The target is the phosphoserine phosphatase RsbU N-terminal domain-containing protein from Nocardioides.

Target sequence: MAGDVTDPLERFRLDYAPLLLRHLARRDESGLQAAYQLGRRAMQESVGLLDVVRVHNDLFLEVLATVRHLDEVLDLTETASTLLIDLVASFEVAQRGFMDARRGAQPE

Starting nanobody, numbered sequentially rather than by an antibody scheme: QVQLQESGGGLVQAGGSLRLSCAASGRTDGIFAYGWYRQAPGKEREFVATIDVLDRTDYADSVKGRFTISRDNAKNTVYLQMNSLKPEDTAVYYCAAATLSSFKYSPDEKSYQYWGQGTQVTVSS

Predicted starting complex, target first:
Amino acid sequence: MAGDVTDPLERFRLDYAPLLLRHLARRDESGLQAAYQLGRRAMQESVGLLDVVRVHNDLFLEVLATVRHLDEVLDLTETASTLLIDLVASFEVAQRGFMDARRGAQPE
Amino acid sequence: QVQLQESGGGLVQAGGSLRLSCAASGRTDGIFAYGWYRQAPGKEREFVATIDVLDRTDYADSVKGRFTISRDNAKNTVYLQMNSLKPEDTAVYYCAAATLSSFKYSPDEKSYQYWGQGTQVTVSS
């Protein structure tokens, strides 16, 4: 079933969810490069920046709904934020390249 | 989709121990939580234990201190170690699994989308 997903956004959600959960469980940097690479793949498949941020936010809110003690919230939020930053970084690099290409095409 | 297969059930004397296993297969990387439930003849299915991917656990009052839920992520397997067994523990034990989205409001029985076929545990006096 998951291998038949043709919608790039749903494919991204299916791949990002376990990455987020593993990152939250490990609470280390081992997943950060994977998040960056997943962001690049999403962009190559024309998934927008706002869509990937919404998926992250929706998934993280679902995680927060499972919290049993409020003292977990700060740690989980900080850990999730590190993954979000690397996810978004791939879009920043591509956007800079697009803007540079536009400037280089302008007549003088 | 996820498939769950329980094993390890059987006949055991009161005071004895038994370890149940639940092997998960299919798209298991989307699973957020596993649970054990049990159903004795003529009774409703009841909660026994739960564990999530953050290793947070919970137990029914009737089994606290006697049962331990654990997981082996490398094997996609969840265990229920049952010690100090009593005749009233006699039941079919079911493994269940939930995705994060199905779990977002409550970690109760209706949050679990996937269920195994069950394994019989019989505790004789």

Nothing here is measured in a lab: the structures are computed, and each effect is judged from the predicted interface.

## Aspartate at position 100

What does L100D do in the binder's CDR3? Predicted affinity decreases sharply. In the starting design, Leu100 rests against the target's helical residues Glu62 and Val63, whereas the variant has no reliably modelled binding position. Aspartate removes a hydrophobic surface and would put a negative charge beside Glu62, both plausible reasons for the loss. The starting design remains the best design so far.

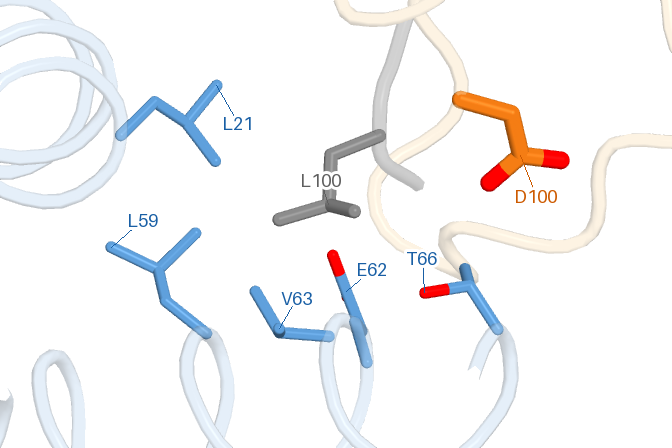
L100D laid onto the earlier pose near target Glu62 and Val63, with the old side chain gray, the new one orange and target residues blue. Throughout, dashed lines are the polar contacts of just the one model drawn; only those that persist from model to model count as bonds in the text.

## Asparagine at position 57

Does the CDR2 substitution T57N make a difference? Predicted affinity stays about the same. The binder's Thr57 forms a backbone hydrogen bond to Arg68, in a target loop, and Asn57 does likewise. A bond made through the main chain probably depends little on which of these small polar side chains is attached. Thr57 is retained.

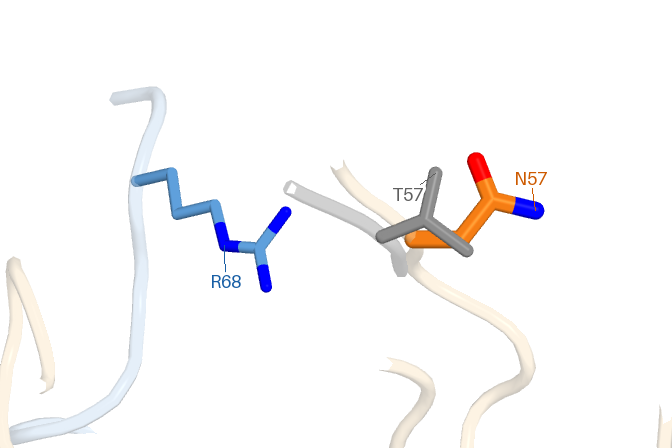
T57N beside target Arg68.

## Positions 54, 101, 104 and 106

What happens when L54F in CDR2 joins S101R, K104R and S106G in CDR3? There is no appreciable change in predicted affinity. The binder's Leu54 lies against target Leu24 and Ala25, and Phe54 extends that contact to Val63 and Leu76.

In CDR3, Ser101 only grazes target Glu62, while Arg101 sits near the like charge of target Arg13. Position 104 loses a faint contact with target Ala65, and position 106 has no lasting contact in either form. Extra packing and charge repulsion may cancel, but this variant cannot separate them. None of the four is kept.

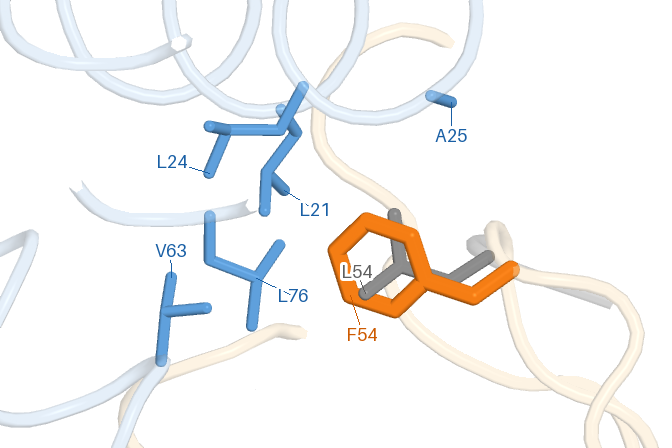
L54F among target Leu21, Leu24, Ala25, Val63 and Leu76.

## Asparagine at position 52

How does the binder respond to D52N in CDR2? The result is a large decrease in predicted affinity. Asp52 has no persistent contact with the target, yet with Asn52 the binder cannot be placed with confidence, so the contacts do not explain the result. The two side chains are similar in shape, which suggests that the charge or hydrogen bonding of aspartate may support the loop itself. Asp52 stays.

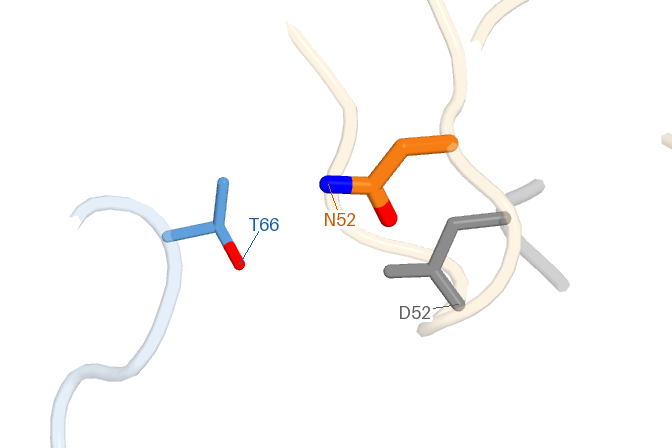
D52N shown with target Thr66.

## Methionine at position 29

What follows from D29M in CDR1? Predicted affinity decreases steeply. The binder's Asp29 just brushes target Pro18, and the methionine variant yields no dependable model of the complex. So light a contact hardly accounts for the loss. Aspartate often stabilizes turns, and a longer, uncharged side chain might not fill that role here. The substitution is dropped.

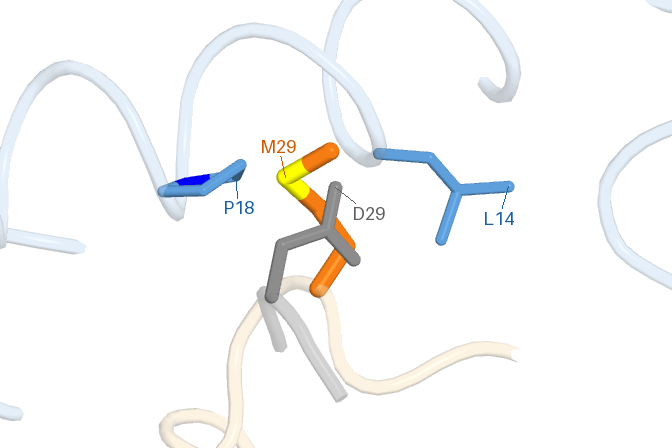
D29M laid onto the earlier pose, with target Leu14 and Pro18.

## Positions 27, 29, 100 and 104

How do R27S and D29M in CDR1 fare alongside L100I and K104I in CDR3? Together they greatly decrease predicted affinity. Beforehand, the binder's Arg27, Asp29 and Lys104 lightly touch target Leu14, Pro18 and Ala65, respectively, and Leu100 sits against target Glu62 and Val63. Afterward, no convincing bound arrangement emerges. D29M is damaging alone and could be enough to explain this, so little can be concluded about the other three. All are discarded.

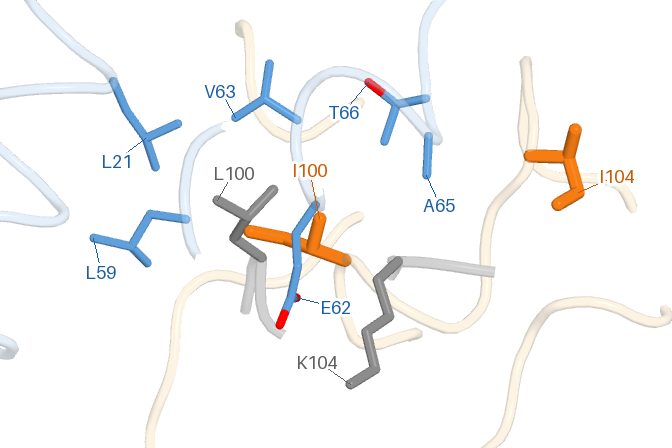
L100I and K104I with target residues including Glu62, Val63 and Ala65.

## Positions 50, 54, 100 and 103

What is the effect of T50N and L54I in CDR2, combined with L100Y and F103L in CDR3? Predicted affinity decreases by a wide margin. In the starting binder, Thr50 skims target Arg68, Leu54 meets Leu24 and Ala25, Leu100 meets Glu62 and Val63, and Phe103 leans on Thr66. The variant's placement is too uncertain to assign new contacts. Reshaping three packing side chains at once may spoil the fit, though no single substitution can be blamed. The starting design is still the best design so far.

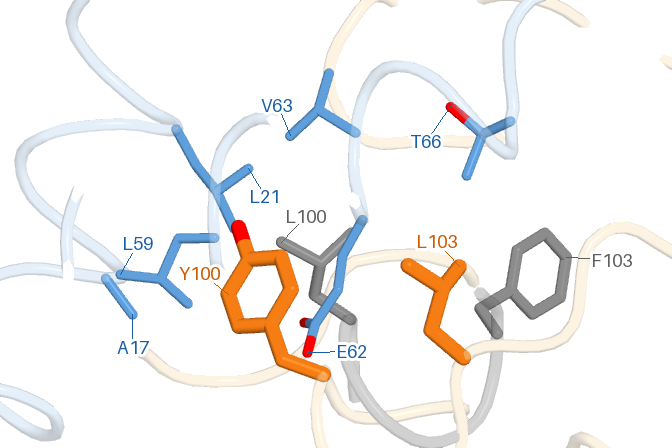
L100Y and F103L laid onto the earlier pose, near target Glu62, Val63 and Thr66.

## Leucine at position 30

What comes of G30L in CDR1? Predicted affinity increases. Neither Gly30 nor Leu30 holds a consistent contact with the target at this stage, so direct packing at this position does not explain the gain. Elsewhere, the binder's Tyr105 comes to rest on target Thr66. Glycine permits many backbone conformations, and replacing it may restrict CDR1 to a more suitable shape. G30L is carried forward into the best design so far.

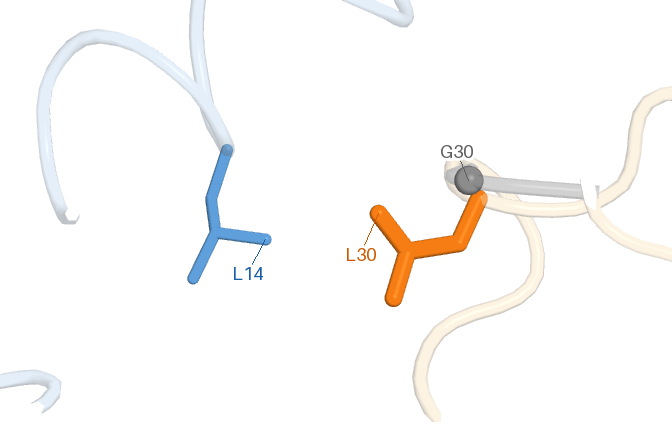
G30L shown with target Leu14.

## Phenylalanine at position 54

With Leu30 in place, what does L54F do as a single substitution? It increases predicted affinity. The binder's Phe54 keeps the contacts of leucine with target Leu24 and Ala25 and adds Val63 and Leu76. The larger ring appears to fill this hydrophobic patch between helices more completely. The binder's Arg56 also gains packing against target Arg68, while Tyr105 loses its contact with target Thr66.

L54F brought no net gain in the earlier combination, perhaps because its companions masked it or because Leu30 was absent. The best design so far now carries G30L and L54F.

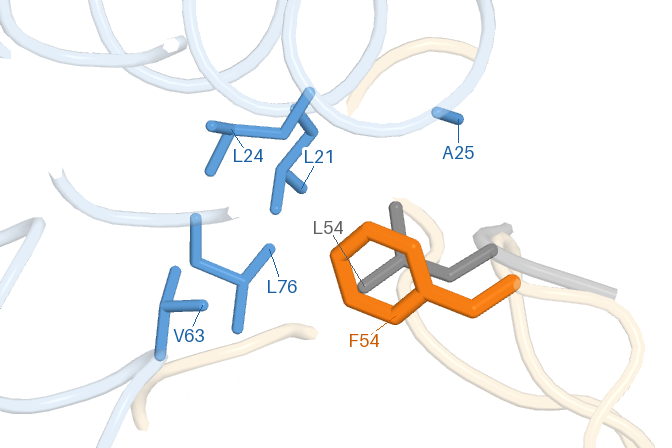
L54F with target Leu21, Leu24, Ala25, Val63 and Leu76 around it.

## Valine at position 54

How does F54V compare at the same CDR2 site? A steep decrease in predicted affinity follows. Phe54 spans target Leu24, Ala25, Val63 and Leu76, but the valine variant finds no well-defined position on the target. Valine is short and branches next to the backbone, so it probably cannot reach as far as leucine or phenylalanine. Hydrophobic character alone seems insufficient, and Phe54 stays.

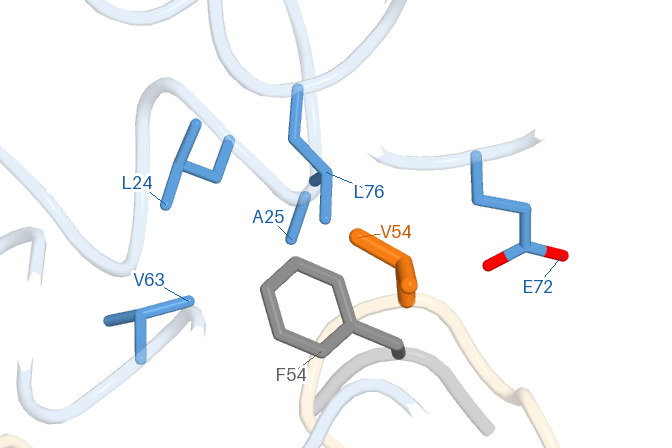
F54V with target Leu24, Ala25, Val63, Glu72 and Leu76.

## Leucine at position 32

What does F32L change in CDR1? Predicted affinity decreases greatly. The binder's Phe32 bridges target Leu21 and Thr66, whereas Leu32 contacts Val63 and Thr66, and the whole binder shifts. Its Leu30 and Leu100 now touch target Ala17, with Leu100 also reaching target Leu59.

Meanwhile, the binder's Arg56 stops packing against target Thr66, and Thr57 loses its backbone hydrogen bond to target Arg68. Arg56 also leaves the like charge of Arg68, but neither that relief nor the new contacts compensate. The ring may help set the orientation on which CDR2 depends. Phe32 is retained.

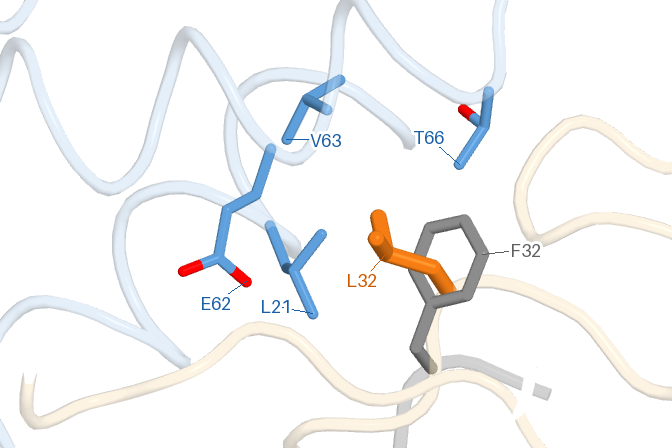
F32L with target Leu21, Glu62, Val63 and Thr66.

## Positions 103, 105, 106 and 111

What do F103Y, Y105N, S106G and S111G do together in CDR3? This set increases predicted affinity. In the best design so far, Phe103 no longer holds its original contact with target Thr66, and Tyr103 restores it. Binder positions 105, 106 and 111 make no sustained target contact before or after. In CDR2, Asp58 gains a salt bridge to target Arg68.

The aromatic contact and the charge pair could both help, and the glycines may let CDR3 settle differently, but the credit belongs to the group. All four are carried forward with G30L and L54F.

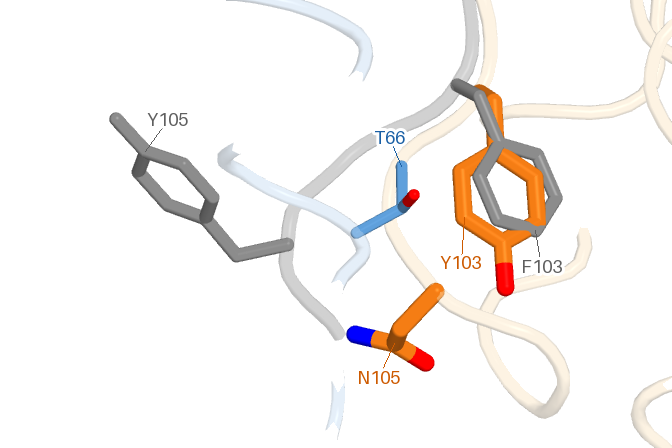
Y105N and F103Y with target Thr66, the old binder laid onto the new pose.

## Tyrosine at position 30

Does L30Y in CDR1 alter the picture? Predicted affinity is essentially unchanged. By now the binder's Leu30 lies against target Pro18. Tyr30 keeps that contact, packs against target Leu14 and forms a hydrogen bond to its backbone. However, the binder's Arg27 loses its own bond to the same backbone, so the variant seems to trade one interaction for another. Leu30 stays.

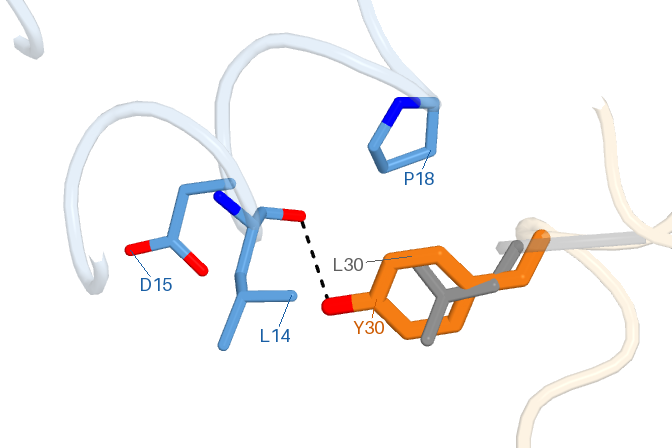
L30Y beside target Leu14, Asp15 and Pro18.

## Positions 27, 30, 32 and 56

What results from R27S, L30F and F32Y in CDR1, plus R56K in CDR2? Predicted affinity decreases sharply. In the best design so far, Arg27 bonds to the backbone of target Leu14 and pairs with Asp15, Leu30 touches Pro18, and Phe32 bridges Leu21 and Thr66. The binder's Arg56 forms hydrogen bonds to the side chain and backbone of target Thr66, and a salt bridge to Glu72.

The variant gives no trustworthy bound structure. Serine cannot form a salt bridge, and lysine lacks arginine's broad hydrogen-bonding group. Either could matter, as could the bulkier rings, but their effects are not separated. None is adopted.

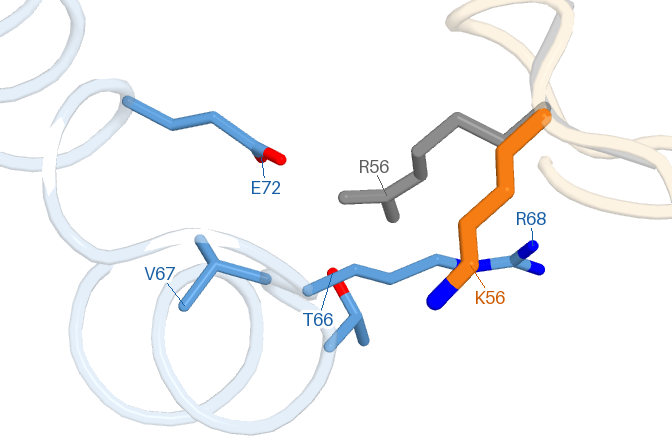
R56K laid onto the earlier pose, with target Thr66, Val67, Arg68 and Glu72.

## Lysine at position 100

How does L100K fare in CDR3? There is a large decrease in predicted affinity. The binder's Leu100 now nestles against target Leu21, Glu62 and Val63, and with lysine the docking becomes uncertain. A positive charge might seem to suit Glu62, but both lysine and aspartate do poorly here, suggesting that the site chiefly needs nonpolar packing. Leu100 is kept.

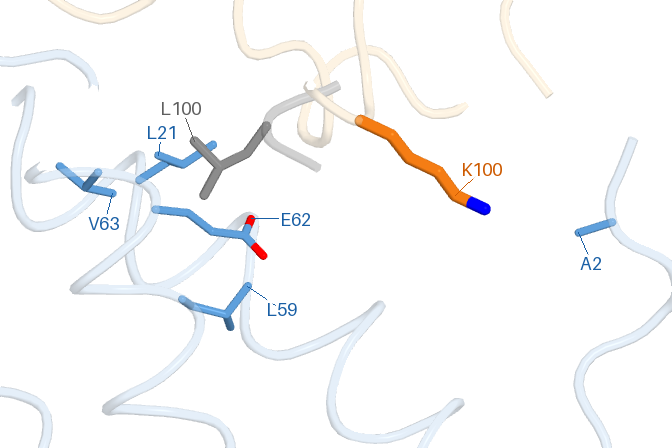
L100K laid onto the earlier pose, near target Leu21, Leu59, Glu62 and Val63.

## Proline at position 32

What happens with F32P in CDR1? The substitution strongly decreases predicted affinity. Phe32 lies across target Leu21 and Thr66, while the proline variant has no clear binding mode. Proline lacks the reach of the aromatic ring and also constrains the backbone. Together with the leucine result, this points to a need for phenylalanine's size and shape, and Phe32 stays.

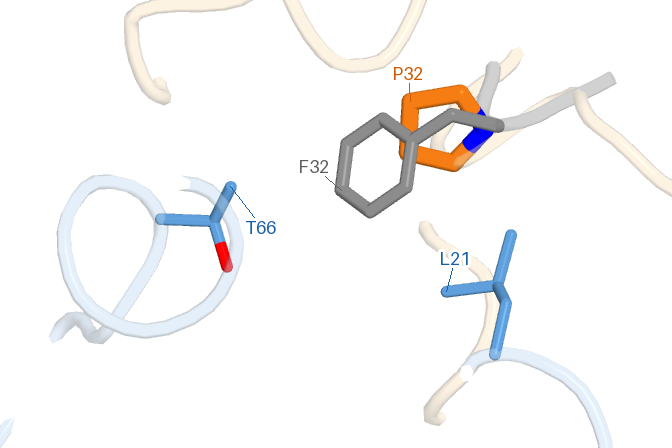
F32P with target Leu21 and Thr66.

## What the target wants from a binder

The best design overall carries G30L, L54F, F103Y, Y105N, S106G and S111G. Its predicted affinity is far higher than that of the starting design, and its interface is modelled with confidence.

Its sequence: QVQLQESGGGLVQAGGSLRLSCAASGRTDLIFAYGWYRQAPGKEREFVATIDVFDRTDYADSVKGRFTISRDNAKNTVYLQMNSLKPEDTAVYYCAAATLSSYKNGPDEKGYQYWGQGTQVTVSS

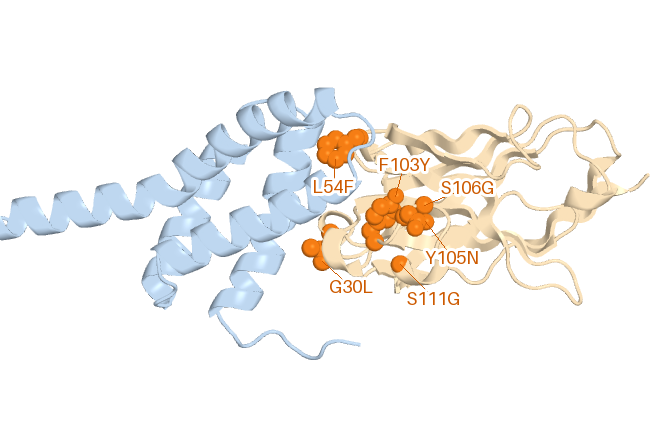
The whole final complex, with the target pale blue, the binder pale orange and side chains that differ from the start as orange spheres.

The predictions favor a hydrophobic center laid against the target's helices. Binder position 32 suits a phenylalanine bridging target Leu21 and Thr66, position 54 a phenylalanine reaching Leu24, Ala25, Val63 and Leu76, and position 100 a leucine against Leu21, Glu62 and Val63. The binder's Tyr103 adds packing on target Thr66, though its benefit is seen only within a group. At position 30, leucine is preferred to glycine, and tyrosine does about as well as leucine.

Around this center, the favored design makes polar contacts. The binder's Arg27 pairs with target Asp15, and its Arg56 engages target Thr66 and Glu72. Target Arg68 is held by a backbone hydrogen bond from binder position 57, where threonine or asparagine serves, and by a salt bridge from Asp58.

The predictions argue against a charge of either sign at position 100, a short side chain like valine at 54, and leucine or proline at 32. They also favor keeping the binder's Asp29 and Asp52, where the replacements tried are costly even though these residues start with little or no target contact.